The binder covered a mostly helical surface of its target, a MarR-family DNA-binding transcriptional regulator from Actinomycetes. That surface comprised a polar, arginine-rich stretch near the N-terminus, a hydrophobic patch bordered by exposed backbone, and the C-terminal tail. None of the binders was made or assayed; all structures and outcomes were computed.

Target sequence: MDSIDSIQRELTAFSRRARAIASQIHPGLTLVSYAILDHLRDVGGCRGTDLASHFLLDKSTVSRQVATLEKLGLVERSPDPEDQRGQIIHPSEVGAELLRKAGEQRRQAFLSRLAHWSDEDVAVFADLLERYNAEPR

Starting design, a 92-residue minibinder: SDVDELLQSKNEEFESLKEELMEELADYSEETKEDFENFYFMQKQQFIKYYRSVVKNHSDFDEIKELATSAAEFFLRQIRIFHDELIKEEDQ

Computed backbone of the complex, before any changes:
Amino acid sequence: MDSIDSIQRELTAFSRRARAIASQIHPGLTLVSYAILDHLRDVGGCRGTDLASHFLLDKSTVSRQVATLEKLGLVERSPDPEDQRGQIIHPSEVGAELLRKAGEQRRQAFLSRLAHWSDEDVAVFADLLERYNAEPR
Amino acid sequence: SDVDELLQSKNEEFESLKEELMEELADYSEETKEDFENFYFMQKQQFIKYYRSVVKNHSDFDEIKELATSAAEFFLRQIRIFHDELIKEEDQ
């Protein structure tokens, strides 16, 4: 079996498990809505047009995902201080706590899967992942 | 700008592949379609993140274009491989 083929299959399996874990955090969230919420926390809030530009999503998709987040109480809107007709979307306190819990759950899932690994193997795995994800020049 | 047009061109390549592969999944389960759409989204976001880093760290447009083209080919290949694995698993 080619090692490249094996890596590709394992990345596929990894992606499926990661998505399954994320969906257990809140059944009303999609991957896209979760990504939007996470980004809003990272930037401290932004407009819907900024989300569309950041994710390269059409405006209707962003509008639907933000509406879902609002319905779940995970984001709020406030007036844009630089444009009174605009609104800034930002995480609510509940949304920020959900993101914190999600991060903890993801970390615990990793710890559980690596519990029987040697420290050396964990270090090698981390190094190889960093090299794989490194920006090519 | 040339950089913005390049990104838009690559985005169109991603969206075209998504449309093609989603049509092939039309009669498959909703779980399979959702798994594909989620994987597609993640790969495209990794490409976009990489692209923005390339633009930040390079000033030569020909070099940016070369790096972006290679990266897009890699991520598009991963999307197609994942799609094929989903089909194999459900067809069993």

Binder helix 2 lay across the hydrophobic patch (target L31, V32, A35, F55 and L56), with helix 1 also touching L56. Helix 3 reached target Q8, T12 and R16 and shared the tail, around P136, with helix 2. Each design was built from, and compared with, the running best, initially this starting design.

## Design 1: K44H

All told, the K44H variant was predicted to bind far more weakly. Binder K44, on helix 2, had hydrogen-bonded to the backbone of target L56, whereas histidine only grazed that residue. The shorter, stiffer side chain probably could not reach the same backbone group.

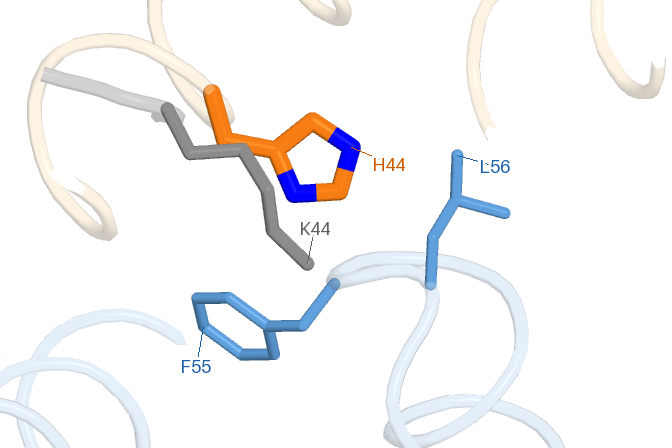
K44H beside target F55 and L56, with the old side chain in gray, the new one in orange and target residues in blue. Dashes in these pictures mark polar contacts in a single prediction; the discussion ignores those that don't recur across predictions.

## Design 2: I48Y/R52Y/S53N

For I48Y/R52Y/S53N, the computed call was far worse. On helix 2, I48 had rested against target L56, and R52 had hydrogen-bonded to the backbone of target S53 and H54; the binder's own S53 had no stable contact. The variant could not be placed reliably, and no single swap could be blamed.

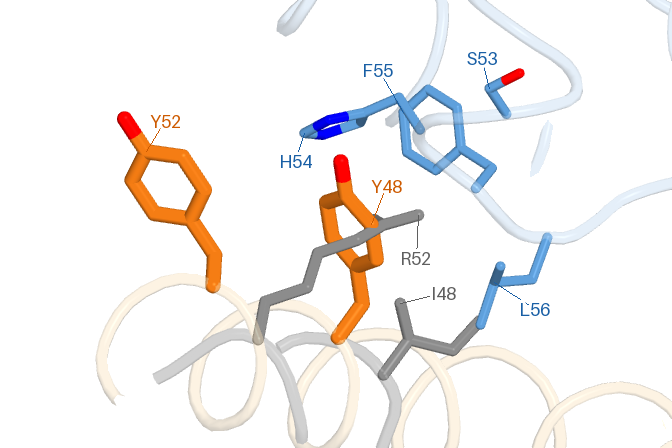
I48Y and R52Y with target S53, H54, F55 and L56.

## Design 3: K44P

K44P left the binder's predicted hold on the target much looser. No dependable binding arrangement emerged. Proline cannot supply lysine's hydrogen bond to the target L56 backbone, and it may also have distorted helix 2.

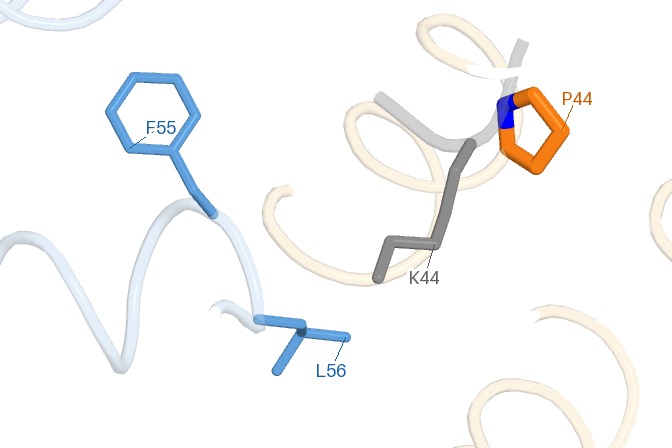
K44P laid onto the earlier design's pose, near target F55 and L56.

## Design 4: L7N

L7N made modelled binding far weaker. Binder L7, on helix 1, had nestled against target L56, and the variant's position was uncertain. Polar asparagine was presumably a poor partner for that leucine.

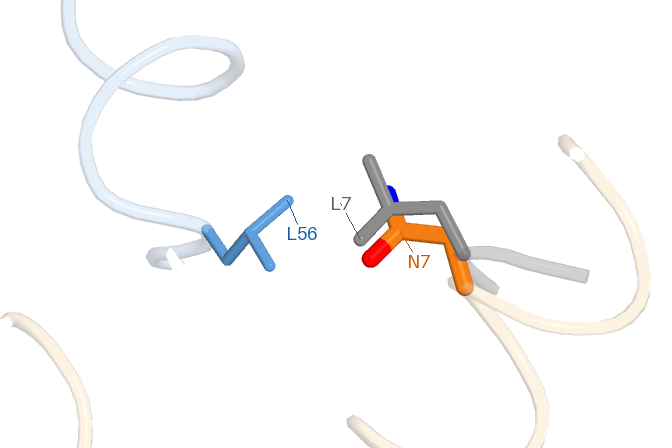
L7N next to target L56.

## Design 5: E85K

With E85K, predicted binding weakened relative to the running best. Binder E85, on helix 3, had brushed target R9 and T12, while lysine brushed only R9. Binder L67 and F74 also lost their respective contacts with target R137 and Y132. A positive charge beside R9 may have been unfavorable.

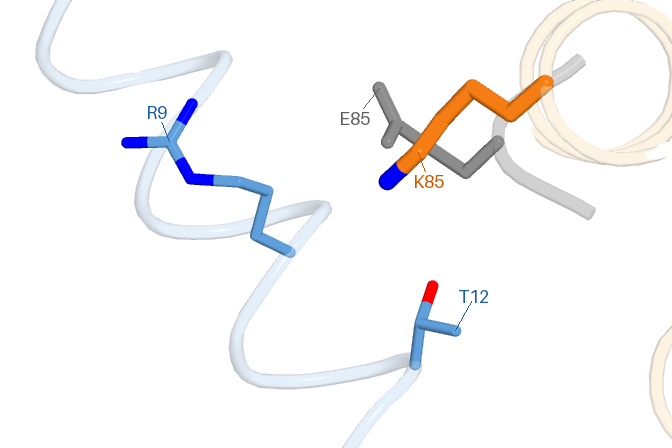
E85K with target R9 and T12.

## Design 6: F41V

Overall, the F41V variant was expected to bind much more weakly. From helix 2, the F41 ring had lain against target L31, V32, A35, F55 and L57. Valine gave no well-defined complex and was probably too small to span this patch.

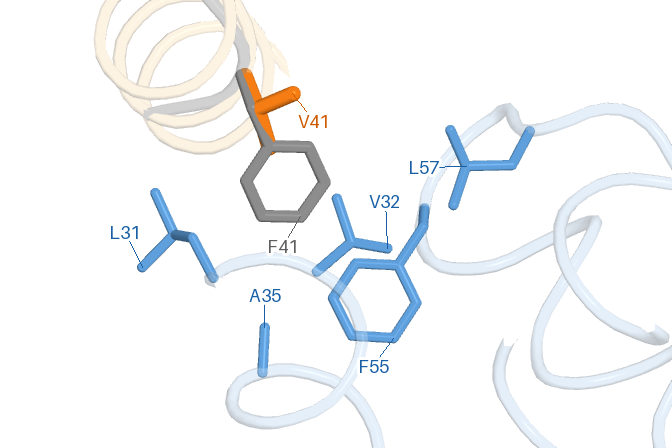
F41V superimposed on the earlier design's pose, with target L31, V32, A35, F55 and L57.

## Design 7: R52V

The prediction for R52V was far worse. Binder R52 had leaned on target H54 and bonded to the backbone of target S53 and H54; without it, the binder's placement was unresolved. Valine's short side chain donates no hydrogen bonds, a likely reason for the loss.

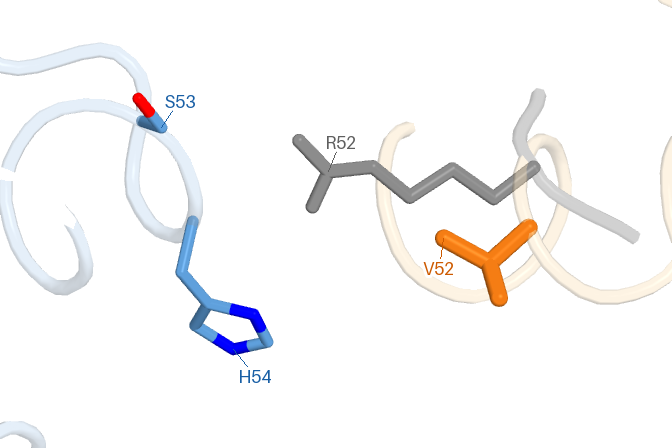
R52V beside target S53 and H54.

## Design 8: D27G/L67K/E85V

D27G/L67K/E85V left the modelled hold about as it was. Binder loop position 27 had no lasting target contact in either form. On helix 3, K67 gave up leucine's packing against target R137, and V85 lost glutamate's faint contacts with target R9 and T12. These contacts seemed dispensable, although the swaps could have offset one another. The starting design remained the running best.

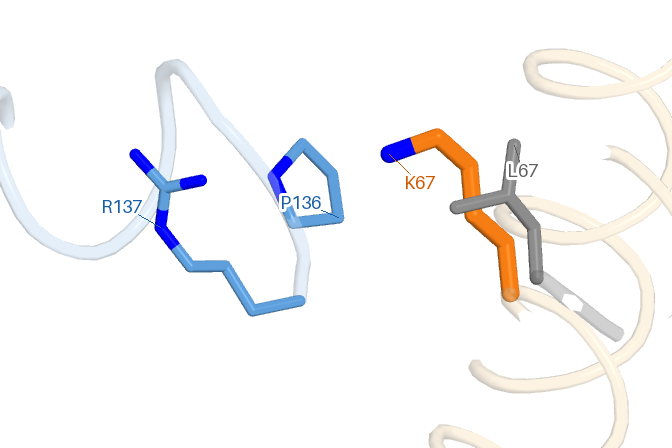
L67K near target P136 and R137.

## Design 9: E85L

E85L made predicted binding stronger. Where glutamate had skimmed target R9 and T12, leucine packed against target Q8, probably burying more surface. Binder E34 gained a salt bridge with target R19, and binder F74 and F75 settled against target R137 and P136, respectively. The L67 and F74 contacts lost with E85K were lost here too, so they were unlikely to explain that earlier result alone. E85L was carried forward.

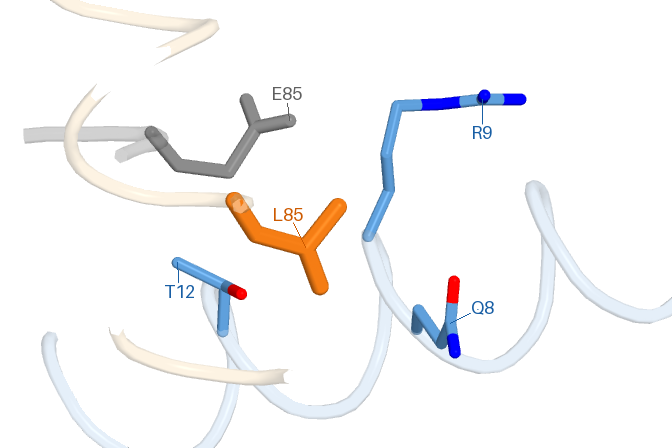
E85L with target Q8, R9 and T12.

## Design 10: Y50F/I81T/E89D

With Y50F/I81T/E89D, computed binding fell far below the running best. On helix 2, Y50 had packed against target P136, but F50 merely grazed E135. On helix 3, T81 lost the contact with target Q8, D89 scarcely reached target R16 where E89 had formed a salt bridge, and F74 came off target R137. Aspartate may have been too short, but the swaps' effects were not separated.

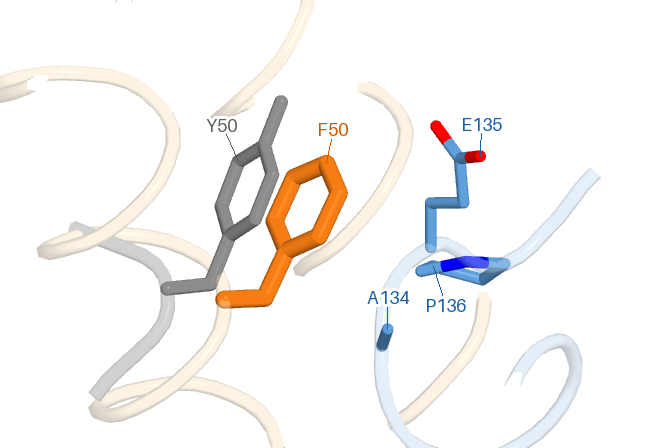
Y50F with target A134, E135 and P136.

## Design 11: L85N

On balance, the L85N variant was predicted to bind more weakly. Leucine's packing against target Q8 disappeared, and asparagine found no consistent partner. Binder F39 gained a contact with target S15, but binder D35 stopped packing against target R16, and F74 left the target's tail. The losses apparently outweighed the gain.

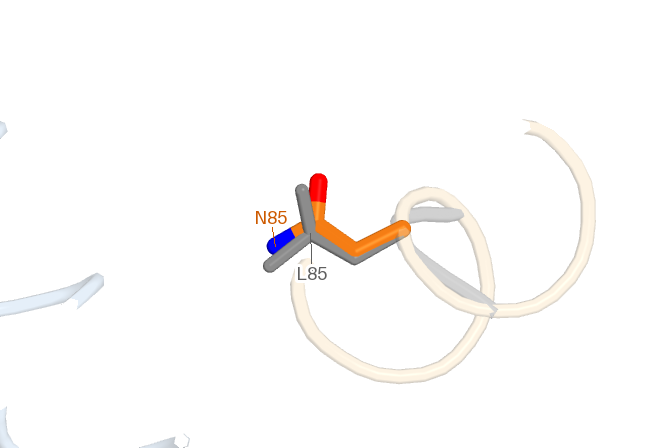
L85N with the old binder laid onto the new pose and no target residue close enough to draw.

## Design 12: E31W/Y50R/F82H

For E31W/Y50R/F82H, the modelled call was worse. On helix 2, W31 traded a salt bridge with target R19 for packing against R16, while R50 still met target P136. On helix 3, H82 kept target T12 but lost S15. Binder E34 also parted from target R19, and binder A71 from P136. Reduced charge pairing with R19 was one plausible contributor.

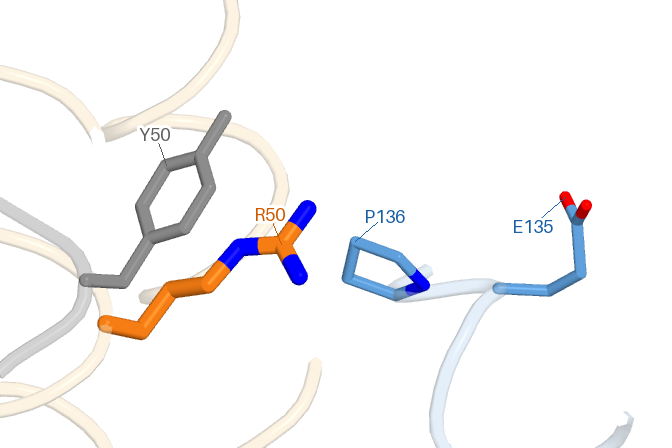
Y50R beside target E135 and P136.

## Design 13: F41R

F41R left the predicted grip on the target far looser. No trustworthy pose was found once arginine replaced the ring covering target L31, V32, A35 and F55. Together with F41V, this suggested that the patch required both bulk and hydrophobicity.

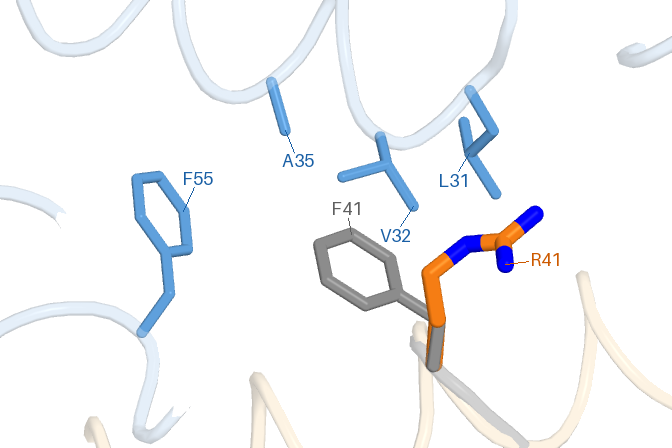
F41R overlaid on the earlier design's pose, with target L31, V32, A35 and F55.

## Design 14: E24K/F75Y/L85N

E24K/F75Y/L85N made computed binding stronger. Binder position 24, on helix 1, still had no regular target contact, and Y75, on helix 3, lay against target P136 as phenylalanine had. N85 exchanged leucine's contact with target Q8 for packing and a hydrogen bond with T12. Binder D35 and N38 gained packing against target R19, and binder L86 against target R16.

L85N alone had been unfavorable and had formed no such hydrogen bond, so its effect appeared to depend on the accompanying swaps. None could be credited individually, and all three were carried forward.

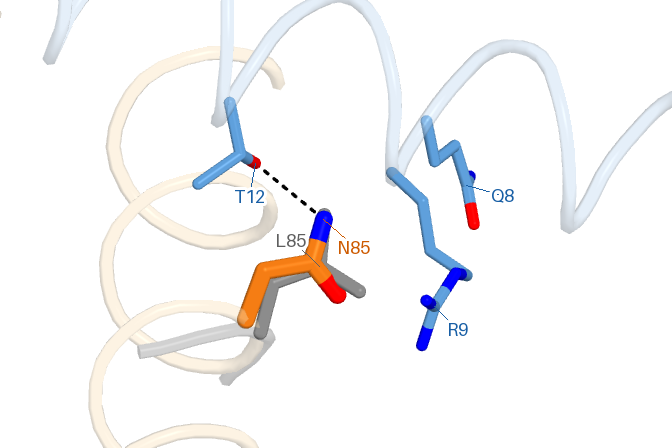
L85N with target Q8, R9 and T12.

## Design 15: I81T

With I81T, predicted binding was essentially unchanged from the running best. Threonine packed against target Q8 as isoleucine had, suggesting that a smaller β-branched side chain sufficed here. The swap was not kept.

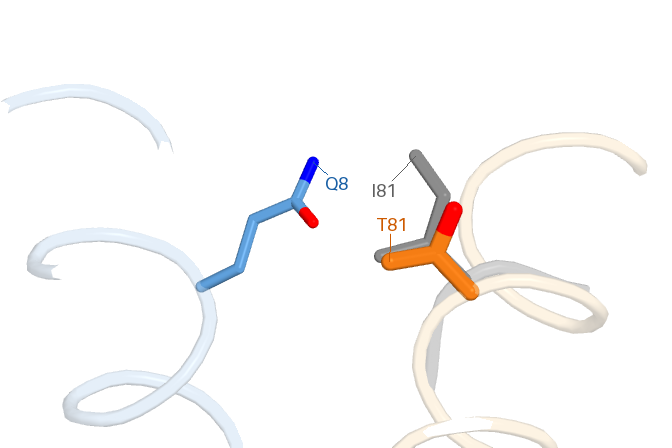
I81T next to target Q8.

## Design 16: D4E/Y50F/K88E

All told, the D4E/Y50F/K88E variant was expected to bind about as strongly as the running best. Binder positions 4 (helix 1) and 88 (helix 3) made no persistent target contact before or after, and F50 retained the packing against target P136. The swaps were not kept. Tolerance of Y50F and I81T cast suspicion on E89D in design 10, although the background differed.

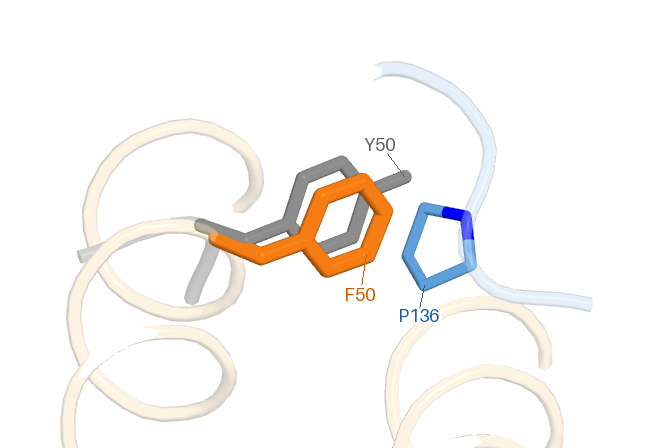
Y50F beside target P136.

## Design 17: E66K/S70E/I81T

For E66K/S70E/I81T, the computed call was no clear difference. Along helix 3, position 66 still lacked a firm target contact, E70 brushed target P136 and R137 as serine had, and T81 stayed against target Q8. Binder E90 gained a salt bridge with target R16, while packing against target R19 was gained by binder E31 and lost by N38. The running best stood.

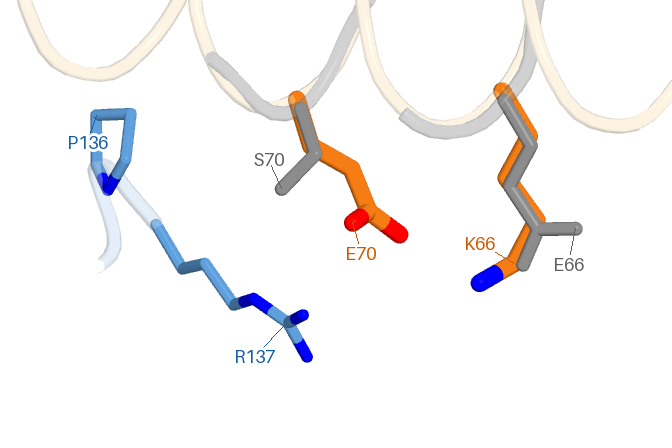
S70E and E66K with target P136 and R137.

## Design 18: S70E

S70E left the predicted hold much looser. Serine had lightly touched target P136 and R137; glutamate grazed only R137, and binder F74 lost its packing there. Because design 17 had tolerated the same swap, a companion probably compensated. K66, a helical turn away, could have balanced the added negative charge, but that pairing was not isolated.

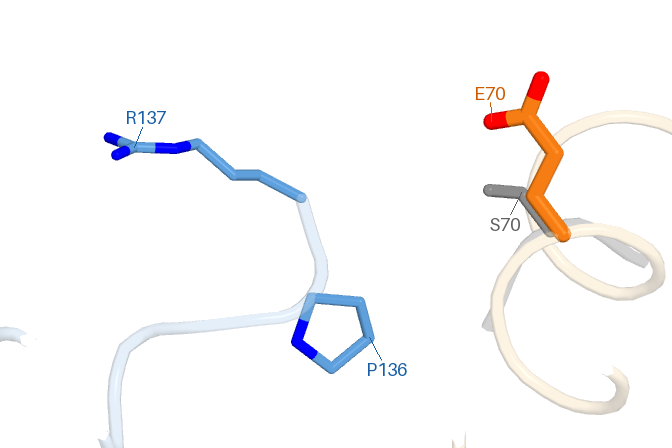
S70E near target P136 and R137.

## The final design

The overall best was design 14, which differed from the start by E24K/F75Y/E85N, position 85 having passed through leucine. It was predicted to bind far better than the starting design, with a confidently modelled interface.

Final sequence: SDVDELLQSKNEEFESLKEELMEKLADYSEETKEDFENFYFMQKQQFIKYYRSVVKNHSDFDEIKELATSAAEFYLRQIRIFHDNLIKEEDQ

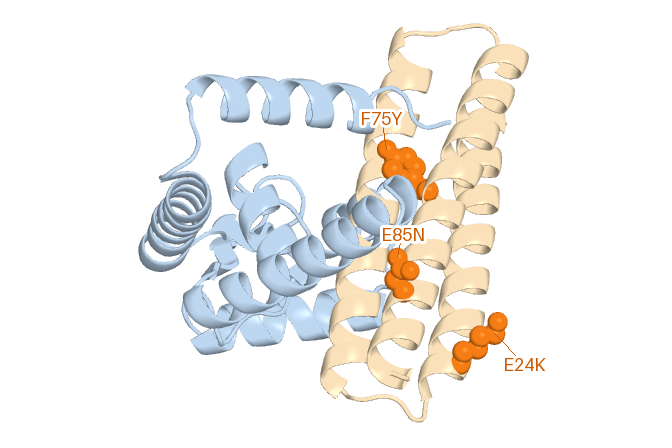
The whole final complex, with the target in pale blue, the binder in pale orange and side chains differing from the start as orange spheres.

## What the target wanted from a binder

At the hydrophobic patch, the predictions favored a large aromatic side chain at binder position 41 and a nonpolar one at position 7, against target L56. They also favored long hydrogen-bond donors, binder K44 and R52, for the backbone of target S53, H54 and L56.

Along the arginine-rich stretch, the favored design paired binder E31, E34, D35 and E89 with target R16 and R19, though none of these acids was changed alone. Binder position 85 suited leucine, or asparagine when accompanied by E24K/F75Y. Aromatic residues at binder positions 50, 74 and 75 covered the target's tail, and position 81 accepted isoleucine or threonine.

The predictions argued against a small or charged residue at binder position 41, a polar one at 7, shorter side chains at 44 or 52, lysine at 85, and glutamate introduced by itself at 70.